Fitting a small helical binder to a mixed greasy and polar patch

The site poses a chemical problem: greasy side chains lie close to hydroxyls, charges and exposed backbone, so a binder must cover the first without leaving the others unpaired. The target is deoxyuridine 5'-triphosphate nucleotidohydrolase from Bacteroides thetaiotaomicron, an enzyme that breaks down dUTP and so helps keep uracil out of DNA. The binder is a 64-residue minibinder. Structures and outcomes alike are computed, not measured: binding is judged by scoring the interfaces of predicted structures.

Target sequence: MNVQVINKSKHPLPAYATELSAGMDIRANLSEPITLAPLQRCLVPTGIYIALPQGFEAQVRPRSGLAIKKGITVLNSPGTIDADYRGEVCIILVNLSSEPFVIEDGERIAQMVIARHEQAVWQEVEVLDETERGAGGFGHTGRG
Starting binder sequence: SDFEEERDKLFSSIAPLDEEEYKELLKVFEKNLPKNRKYFEEQGEKFKSDKDFLKFVRKKLAEQ

Here is the predicted structure of the unmutated complex.
Amino acid sequence: MNVQVINKSKHPLPAYATELSAGMDIRANLSEPITLAPLQRCLVPTGIYIALPQGFEAQVRPRSGLAIKKGITVLNSPGTIDADYRGEVCIILVNLSSEPFVIEDGERIAQMVIARHEQAVWQEVEVLDETERGAGGFGHTGRG
Amino acid sequence: SDFEEERDKLFSSIAPLDEEEYKELLKVFEKNLPKNRKYFEEQGEKFKSDKDFLKFVRKKLAEQ
Repeated sequence: MNVQVINKSKHPLPAYATELSAGMDIRANLSEPITLAPLQRCLVPTGIYIALPQGFEAQVRPRSGLAIKKGITVLNSPGTIDADYRGEVCIILVNLSSEPFVIEDGERIAQMVIARHEQAVWQEVEVLDETERGAGGFGHTGRG
Repeated sequence: SDFEEERDKLFSSIAPLDEEEYKELLKVFEKNLPKNRKYFEEQGEKFKSDKDFLKFVRKKLAEQ
């Protein structure tokens, strides 16, 4: 699908690695490196601005290499980009390791996935229908 | 456990991972937890348990 984008960064637009990739890598757009200390968070600008079509959102996810090898992950908020958001896409990184991590300009720091969504229209009830899963951590109900 | 409950609260604030990536990140975090706790104790912090340390971490990550 077509998504309008403004690139105010020093770097190429985000791209999918393959035609089968669900997400595209997002790069840091920095004038100087950021050192992210253990158990700290930082806001990383990307220089990217997008306009999603109605019914779509952008999900920001950690890069698995950074998570698995370096303990660098992404906070969930503001991990979702709504269709009416016009501000810069920014990534909040967290260091869950015990070693400092240096974020360099142009480094691929997160993954963005474009996804369709629906808005709920509430149908208020007193009792919910049963499912095989039930209420999650309270156990499992079978099918009747 | 109380520790696992507090750990899960901390991890509810990170962006979604698939199951395998989540397990690996959890391993990295838990492997580093003793060193990180010791670092803050050396800076003058006091923790009654690893659970208490996780509450501190959660608050610290919420601050700007």

On the target, Leu39, Val74, Val94 and Leu96 offer greasy surface, Ile68 adds more from a helix, and Ser64, Ser97, Ser98 and Glu99 supply polar groups. In the starting model, the binder's second helix crosses much of this patch, with Leu25 and Phe29 against Leu96, and Asn32 and Asn36 near the serines. The loop before that helix runs along Thr73 and Val74, and the third helix reaches Leu39 through Phe53 and Val57. Each trial below changes the incumbent, the best design so far.

1. Problem: Phe53, on the binder's third helix, packs against the target's Leu39. What does F53Y do, keeping the ring but adding a hydroxyl? Solution: The mutation is computed to be strongly unfavorable, and the starting design remains the incumbent. The model gives no reliable placement for Tyr53, so its contacts cannot be read. A likely reason is that the hydroxyl brings polarity to a ring that faces a greasy leucine.

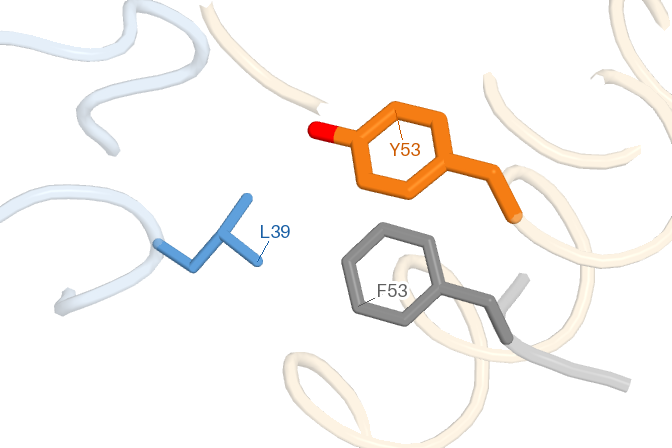
F53Y beside the target's Leu39; in this and later close-ups the old side chain is gray, the new one orange and the target's residues blue. The close-ups each come from a single predicted structure, whose polar contacts are dashed; the text counts only contacts that most of the models share.

2. Problem: Asn32, on the second helix, lies against the target's Ser97 and Ser98 and hydrogen-bonds to both the side chain and the backbone of Ser98. Can N32Q, with the same amide on a longer chain, do the same work? Solution: The variant is expected to be a much weaker binder, and the incumbent stays. No dependable pose emerges for Gln32. The extra length probably puts the amide out of register with the serines.

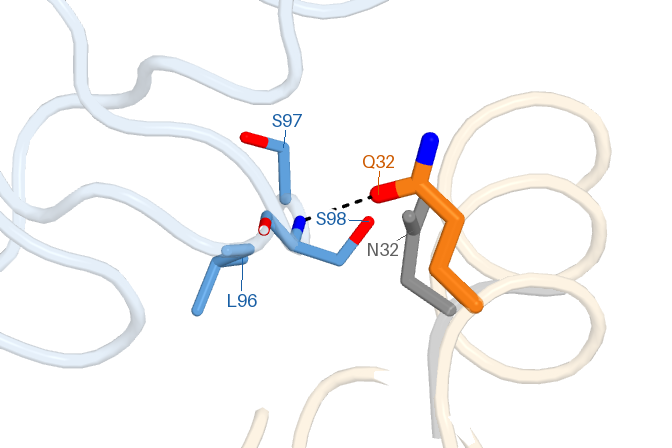
N32Q near the target's Leu96, Ser97 and Ser98.

3. Problem: Ile14, in the loop before the second helix, packs on the target's Thr73. Does it matter if I14L moves the branch point of this greasy side chain? Solution: Predicted binding is improved, and I14L is carried forward in a new incumbent. Leu14 still packs on Thr73, so the contacts do not show where the gain arises. A slightly better fit of shape is one possibility, since size and polarity hardly change.

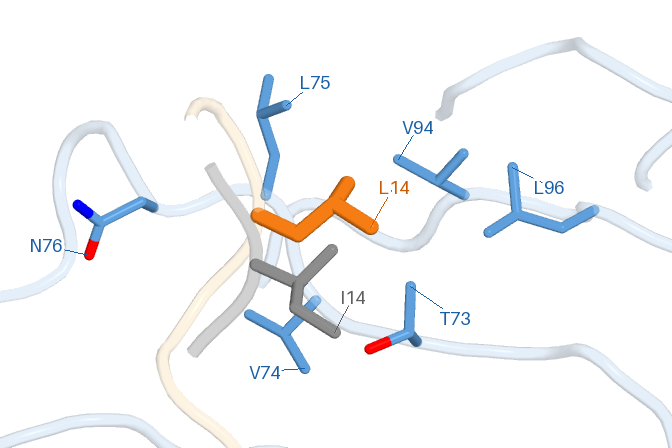
I14L near the target's Thr73, Val74, Leu75, Asn76, Val94 and Leu96.

4. Problem: Next in the loop, Ala15 packs on the target's Pro62 and Val74 and pairs backbone to backbone with Val74. What follows from A15S, which adds one hydroxyl? Solution: The mutation is predicted to be severely damaging and is dropped. Ser15 keeps the backbone pairing and the packing on Val74, and its side chain gains a hydrogen bond to the backbone of Val60, but the packing on Pro62 is gone. These contacts do not account for so large a fall.

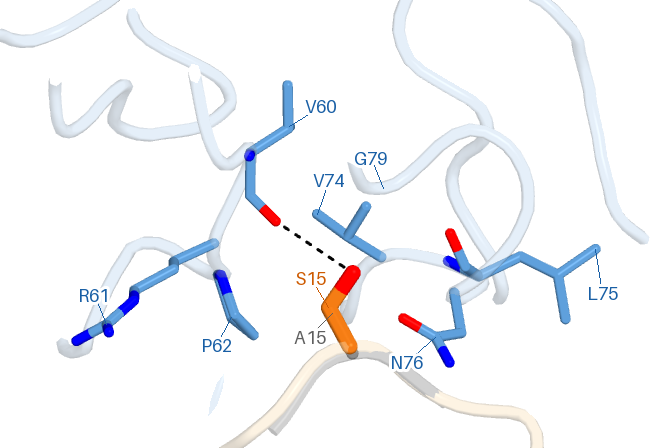
A15S near the target's Val60, Arg61, Pro62, Val74, Leu75, Asn76 and Gly79.

5. Problem: L14R/A15I/P16T rewrites three neighboring loop positions. Leu14 packs on Thr73, Ala15 touches Pro62 and Val74 and pairs with the latter's backbone, and Pro16 only grazes Arg61, Pro62 and Asn76. Does the loop accept the new set? Solution: The triple mutant is predicted to impair binding heavily, so the incumbent is unchanged. None of the three new residues is placed with any certainty. Arginine's charge at a greasy position may contribute, but the trial cannot separate the three mutations.

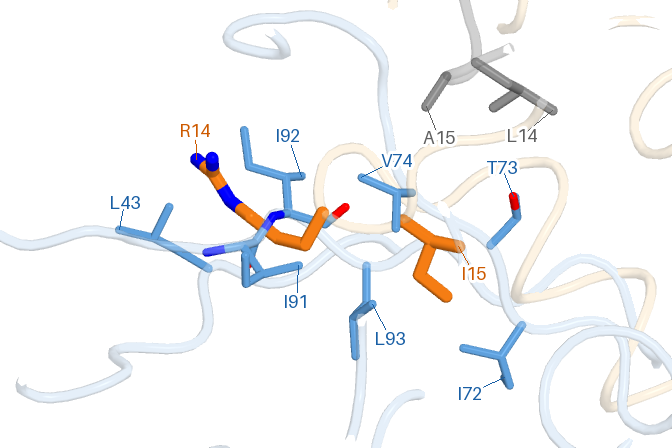
L14R and A15I, laid onto the earlier design's pose, near the target's Leu43, Ile72, Thr73, Val74, Ile91, Ile92 and Leu93.

6. Problem: Phe29, on the second helix, packs on the target's Leu96. Is F29L, greasy but smaller and without a ring, enough here? Solution: The variant is computed to be highly unfavorable, and the incumbent holds. The predicted complex is too uncertain to assign contacts to Leu29. The likely loss is the breadth of the aromatic ring over the leucine.

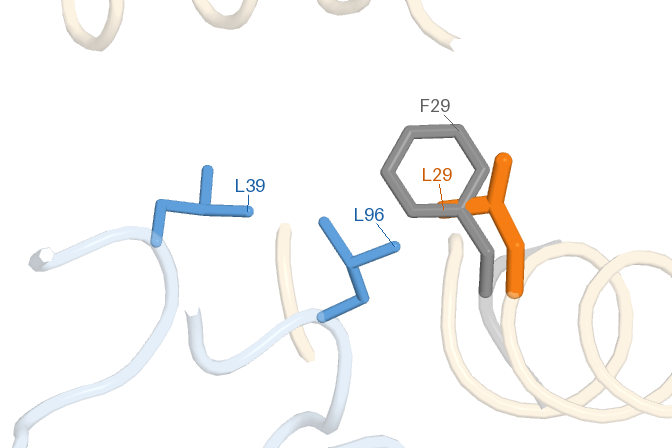
F29L near the target's Leu39 and Leu96.

7. Problem: A15S returns in company, as A15S/V28I/A62E. Ala15 has the contacts described in trial 4, Val28 on the second helix packs on Ser97, and Ala62 on the third helix only brushes Arg41. How does the combination fare? Solution: It is expected to be a stronger binder, and all three mutations enter the incumbent. Ser15 makes the same contacts as in trial 4, Ile28 reaches Gly71 as well as Ser97, and Glu62 still only brushes Arg41. Elsewhere Glu20 now packs on Ile68, while Asn32 loses its bond to the backbone of Ser98. The larger Ile28 may help by covering more surface, but no single mutation can be credited.

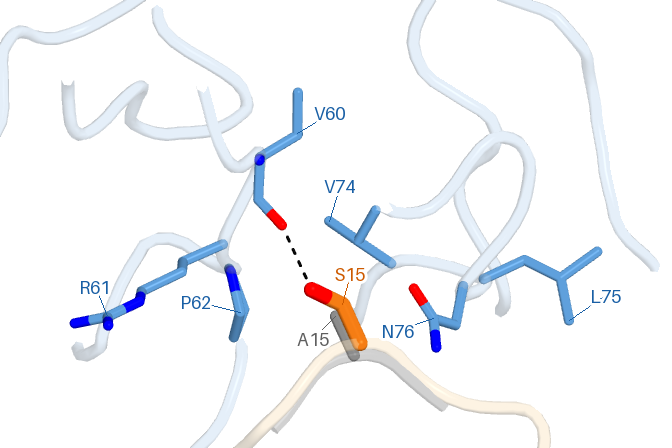
A15S, from the triple mutant, near the target's Val60, Arg61, Pro62, Val74, Leu75 and Asn76.

8. Problem: Pro16, in the same loop, makes only marginal contact with the target's Arg61 and Pro62. Does P16G, which removes the side chain and its ring, change anything? Solution: Predicted binding is reduced, and the proline stays. Gly16 has the same marginal contacts, so the cause probably lies within the binder: glycine leaves a loop more flexible than proline does.

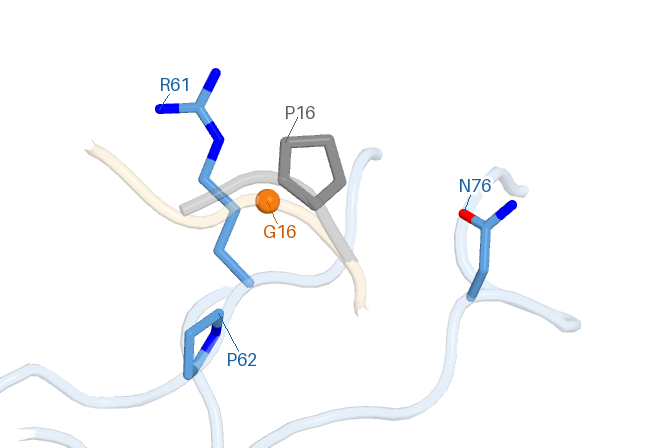
P16G near the target's Arg61, Pro62 and Asn76.

9. Problem: S15A/N36A/E62A trims three side chains to alanine. Ser15 hydrogen-bonds to the backbone of Val60, Asn36 packs on Leu39 and Ser98 and hydrogen-bonds to the backbone of Ser97, and Glu62 brushes Arg41. Are these polar groups needed? Solution: The triple mutant is predicted to be badly damaging, and the incumbent remains. Ala15 keeps its backbone pairing and packing with Val74 but loses the bond to Val60, and Ala36 keeps only Leu39. Glu20 no longer packs on Ile68, and the salt bridge from Lys35 to Glu99 disappears. Lost polar contacts are a reasonable explanation, though the three changes cannot be told apart.

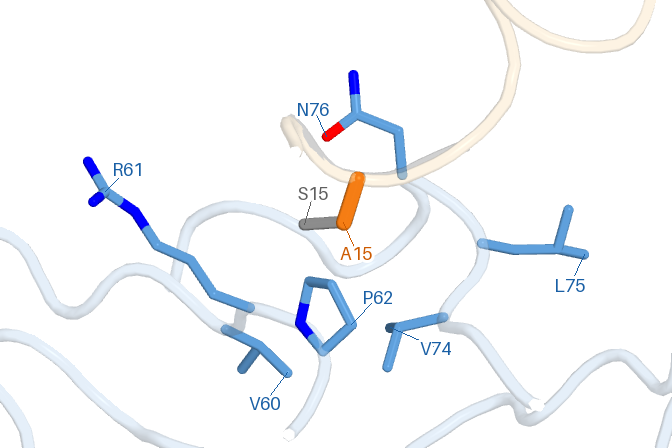
S15A, from the triple mutant, near the target's Val60, Arg61, Pro62, Val74, Leu75 and Asn76.

10. Problem: I28N/N32L/F53M swaps polarity at two helix positions and replaces a ring at a third. Ile28 packs on Gly71 and Ser97, Asn32 packs on Ser97 and Ser98 and hydrogen-bonds to Ser98, and Phe53 covers Leu39. Does the interface adapt? Solution: Predicted binding is sharply reduced, and the incumbent is kept. The modelled pose is not dependable at any of the three sites. Leu32 cannot hydrogen-bond to the serine through its side chain, which may matter, but the blame cannot be divided.

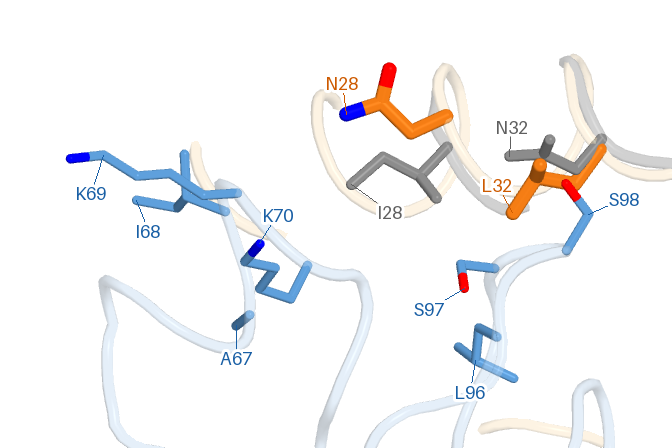
I28N and N32L, laid onto the earlier design's pose, near the target's Ala67, Ile68, Lys69, Lys70, Leu96, Ser97 and Ser98.

11. Problem: L14P/E20G/E21T alters the loop and the start of the second helix. Leu14 packs on Thr73, Glu20 on Ile68, and Glu21 packs on Ser64 and Ile68 while hydrogen-bonding to Ser64. Can the binder do without these side chains? Solution: The set is computed to be very unfavorable, and the incumbent stands. The model leaves all three replacements without a trustworthy position. Two carboxylates and a greasy side chain go at once, so the cause may be shared.

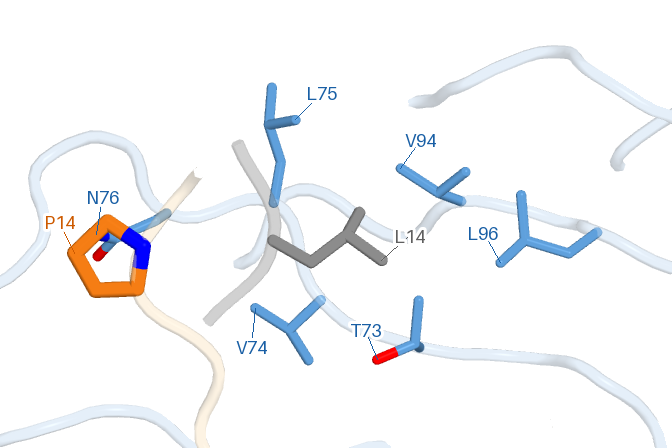
L14P, laid onto the earlier design's pose, near the target's Thr73, Val74, Leu75, Asn76, Val94 and Leu96.

12. Problem: Phe40, toward the end of the second helix, packs on the target's Leu39. Can F40M, greasy but flexible and not aromatic, replace it? Solution: The variant is expected to be a weaker binder, and Phe40 is retained. Met40 has only a faint contact with Leu39, and farther away Glu20 loses its packing on Ile68 and Glu21 its bond to Ser64. Methionine probably covers the leucine less fully than a ring.

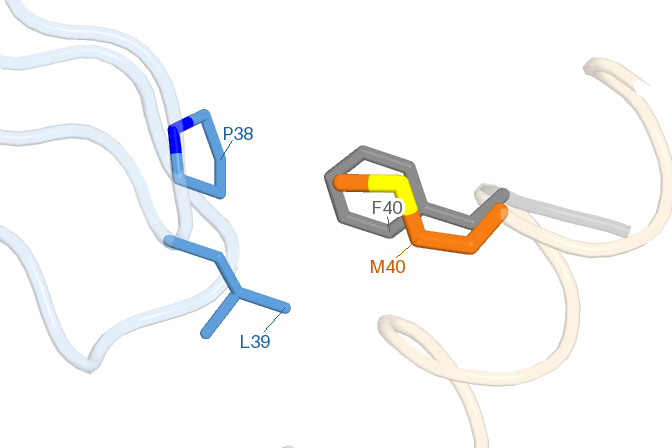
F40M near the target's Pro38 and Leu39.

13. Problem: Phe29 now packs on both Leu39 and Leu96. Does F29W, with a larger aromatic side chain, suit the spot? Solution: The mutation is predicted to impair binding greatly and is not adopted. Trp29 has no well-defined place in the model. With the smaller leucine of trial 6 also failing, size seems to be limited in both directions.

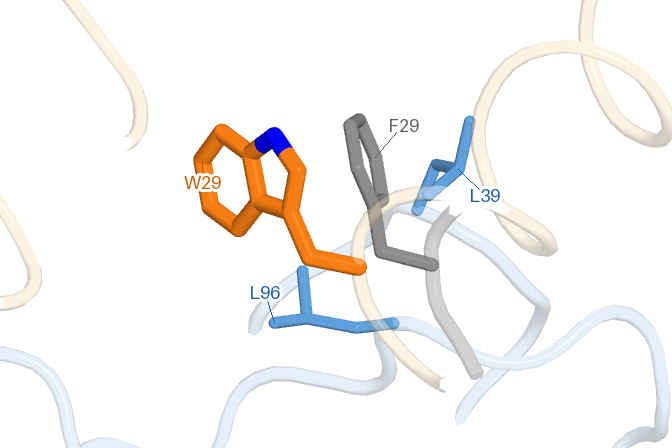
F29W, laid onto the earlier design's pose, near the target's Leu39 and Leu96.

14. Problem: L25N/I28L/F40L changes three residues along the second helix. Leu25 packs on Gly71, Thr73 and Leu96, Ile28 on Gly71 and Ser97, and Phe40 on Leu39. Does the helix still hold? Solution: The combination is predicted to be profoundly damaging, and the incumbent is untouched. No readable interface results at these positions. Asn25 puts a polar amide where a greasy side chain meets Leu96, a plausible but unisolated cause.

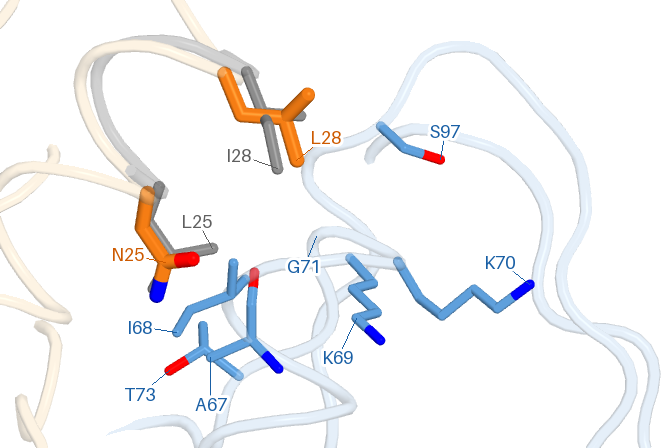
L25N and I28L near the target's Ala67, Ile68, Lys69, Lys70, Gly71, Thr73 and Ser97.

15. Problem: Leu25 is tested alone, with the same contacts to Gly71, Thr73 and Leu96. Does L25F, still greasy but bulkier, fit? Solution: The variant is expected to be a far weaker binder, and Leu25 remains. Where Phe25 would sit is unclear from the model. The ring is probably too large for the space leucine fills.

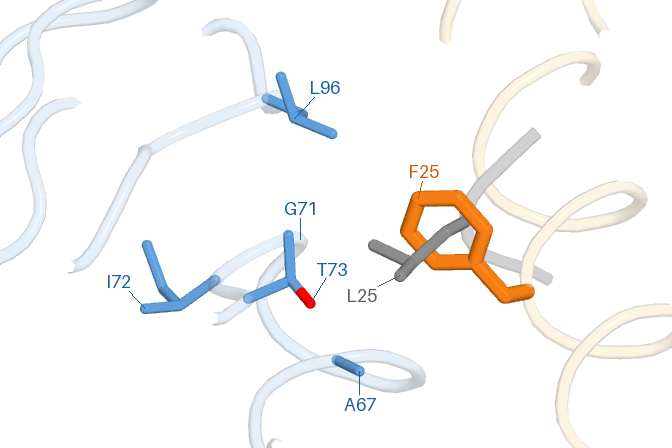
L25F near the target's Ala67, Gly71, Ile72, Thr73 and Leu96.

16. Problem: Glu21, on the second helix, hydrogen-bonds to the target's Ser64 and packs on Ser64 and Ile68. Does E21D, with the same charge on a shorter chain, keep this up? Solution: Predicted binding is greatly reduced, so the glutamate stays. The model offers no firm contacts for Asp21. As the charge is unchanged, the shorter reach is the likely fault.

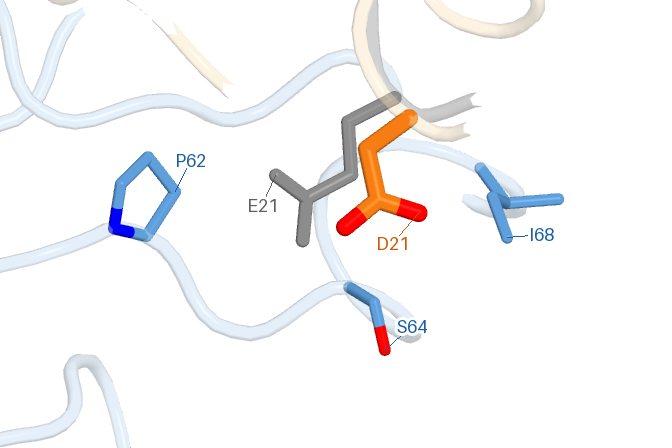
E21D near the target's Pro62, Ser64 and Ile68.

17. Problem: Ser13, at the end of the first helix, pairs backbone to backbone with the target's Asn76, and its side chain has no listed contact. What does S13L do? Solution: The mutation is predicted to be advantageous and joins the incumbent. The backbone pairing persists, and Leu61 loses its packing on Gln40. The contacts give no reason for the gain.

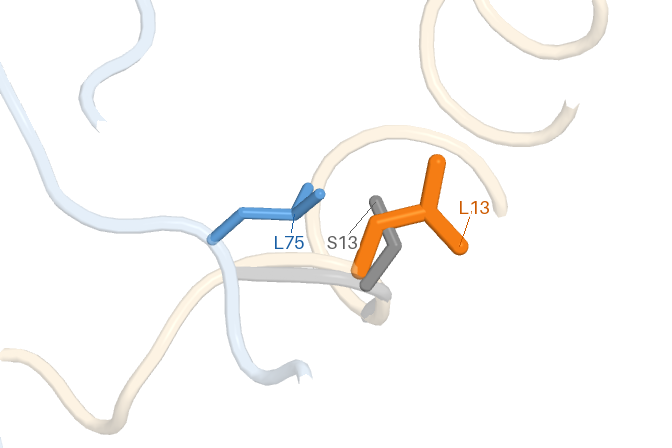
S13L near the target's Leu75.

The overall best is therefore the design from trial 17, which carries S13L/I14L/A15S/V28I/A62E and is predicted to bind far better than the start.

Final binder sequence: SDFEEERDKLFSLLSPLDEEEYKELLKIFEKNLPKNRKYFEEQGEKFKSDKDFLKFVRKKLEEQ

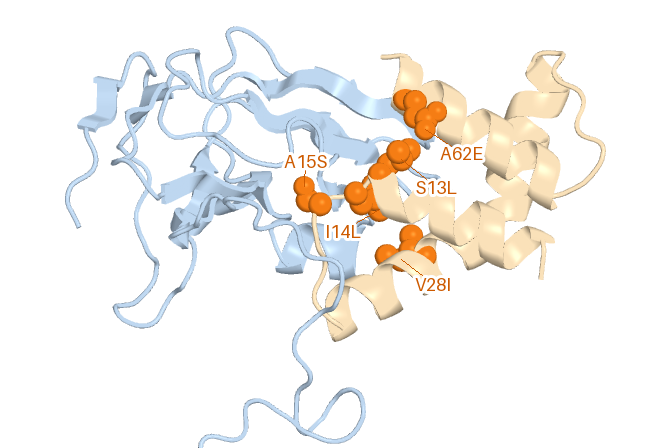
The whole final complex, with the target pale blue, the binder pale orange and the side chains that differ from the start shown as orange spheres.

What this target wants from a binder, as far as the predictions favor anything, is a closely fitted second helix. Position 25 calls for leucine against Gly71, Thr73 and Leu96, since phenylalanine alone fails. Position 29 calls for phenylalanine over Leu39 and Leu96, with both leucine and tryptophan rejected. Phenylalanine is also favored at 40 and 53, where Leu39 needs greasy cover; avoid methionine at 40 and a tyrosine hydroxyl at 53.

The polar rim asks for exact lengths: asparagine at 32 for Ser98, not glutamine, and glutamate at 21 for Ser64, not aspartate. Asparagine at 36 looks useful for the backbone of Ser97, but its loss is tested only alongside others.

In the loop, leucine at 14 and proline at 16 are favored, and glycine at 16 is best avoided. Leucine at 13 helps for reasons the contacts do not reveal. Serine at 15 is the open case: harmful alone, yet part of a favorable trio with isoleucine at 28 and glutamate at 62, so its value appears to depend on its surroundings.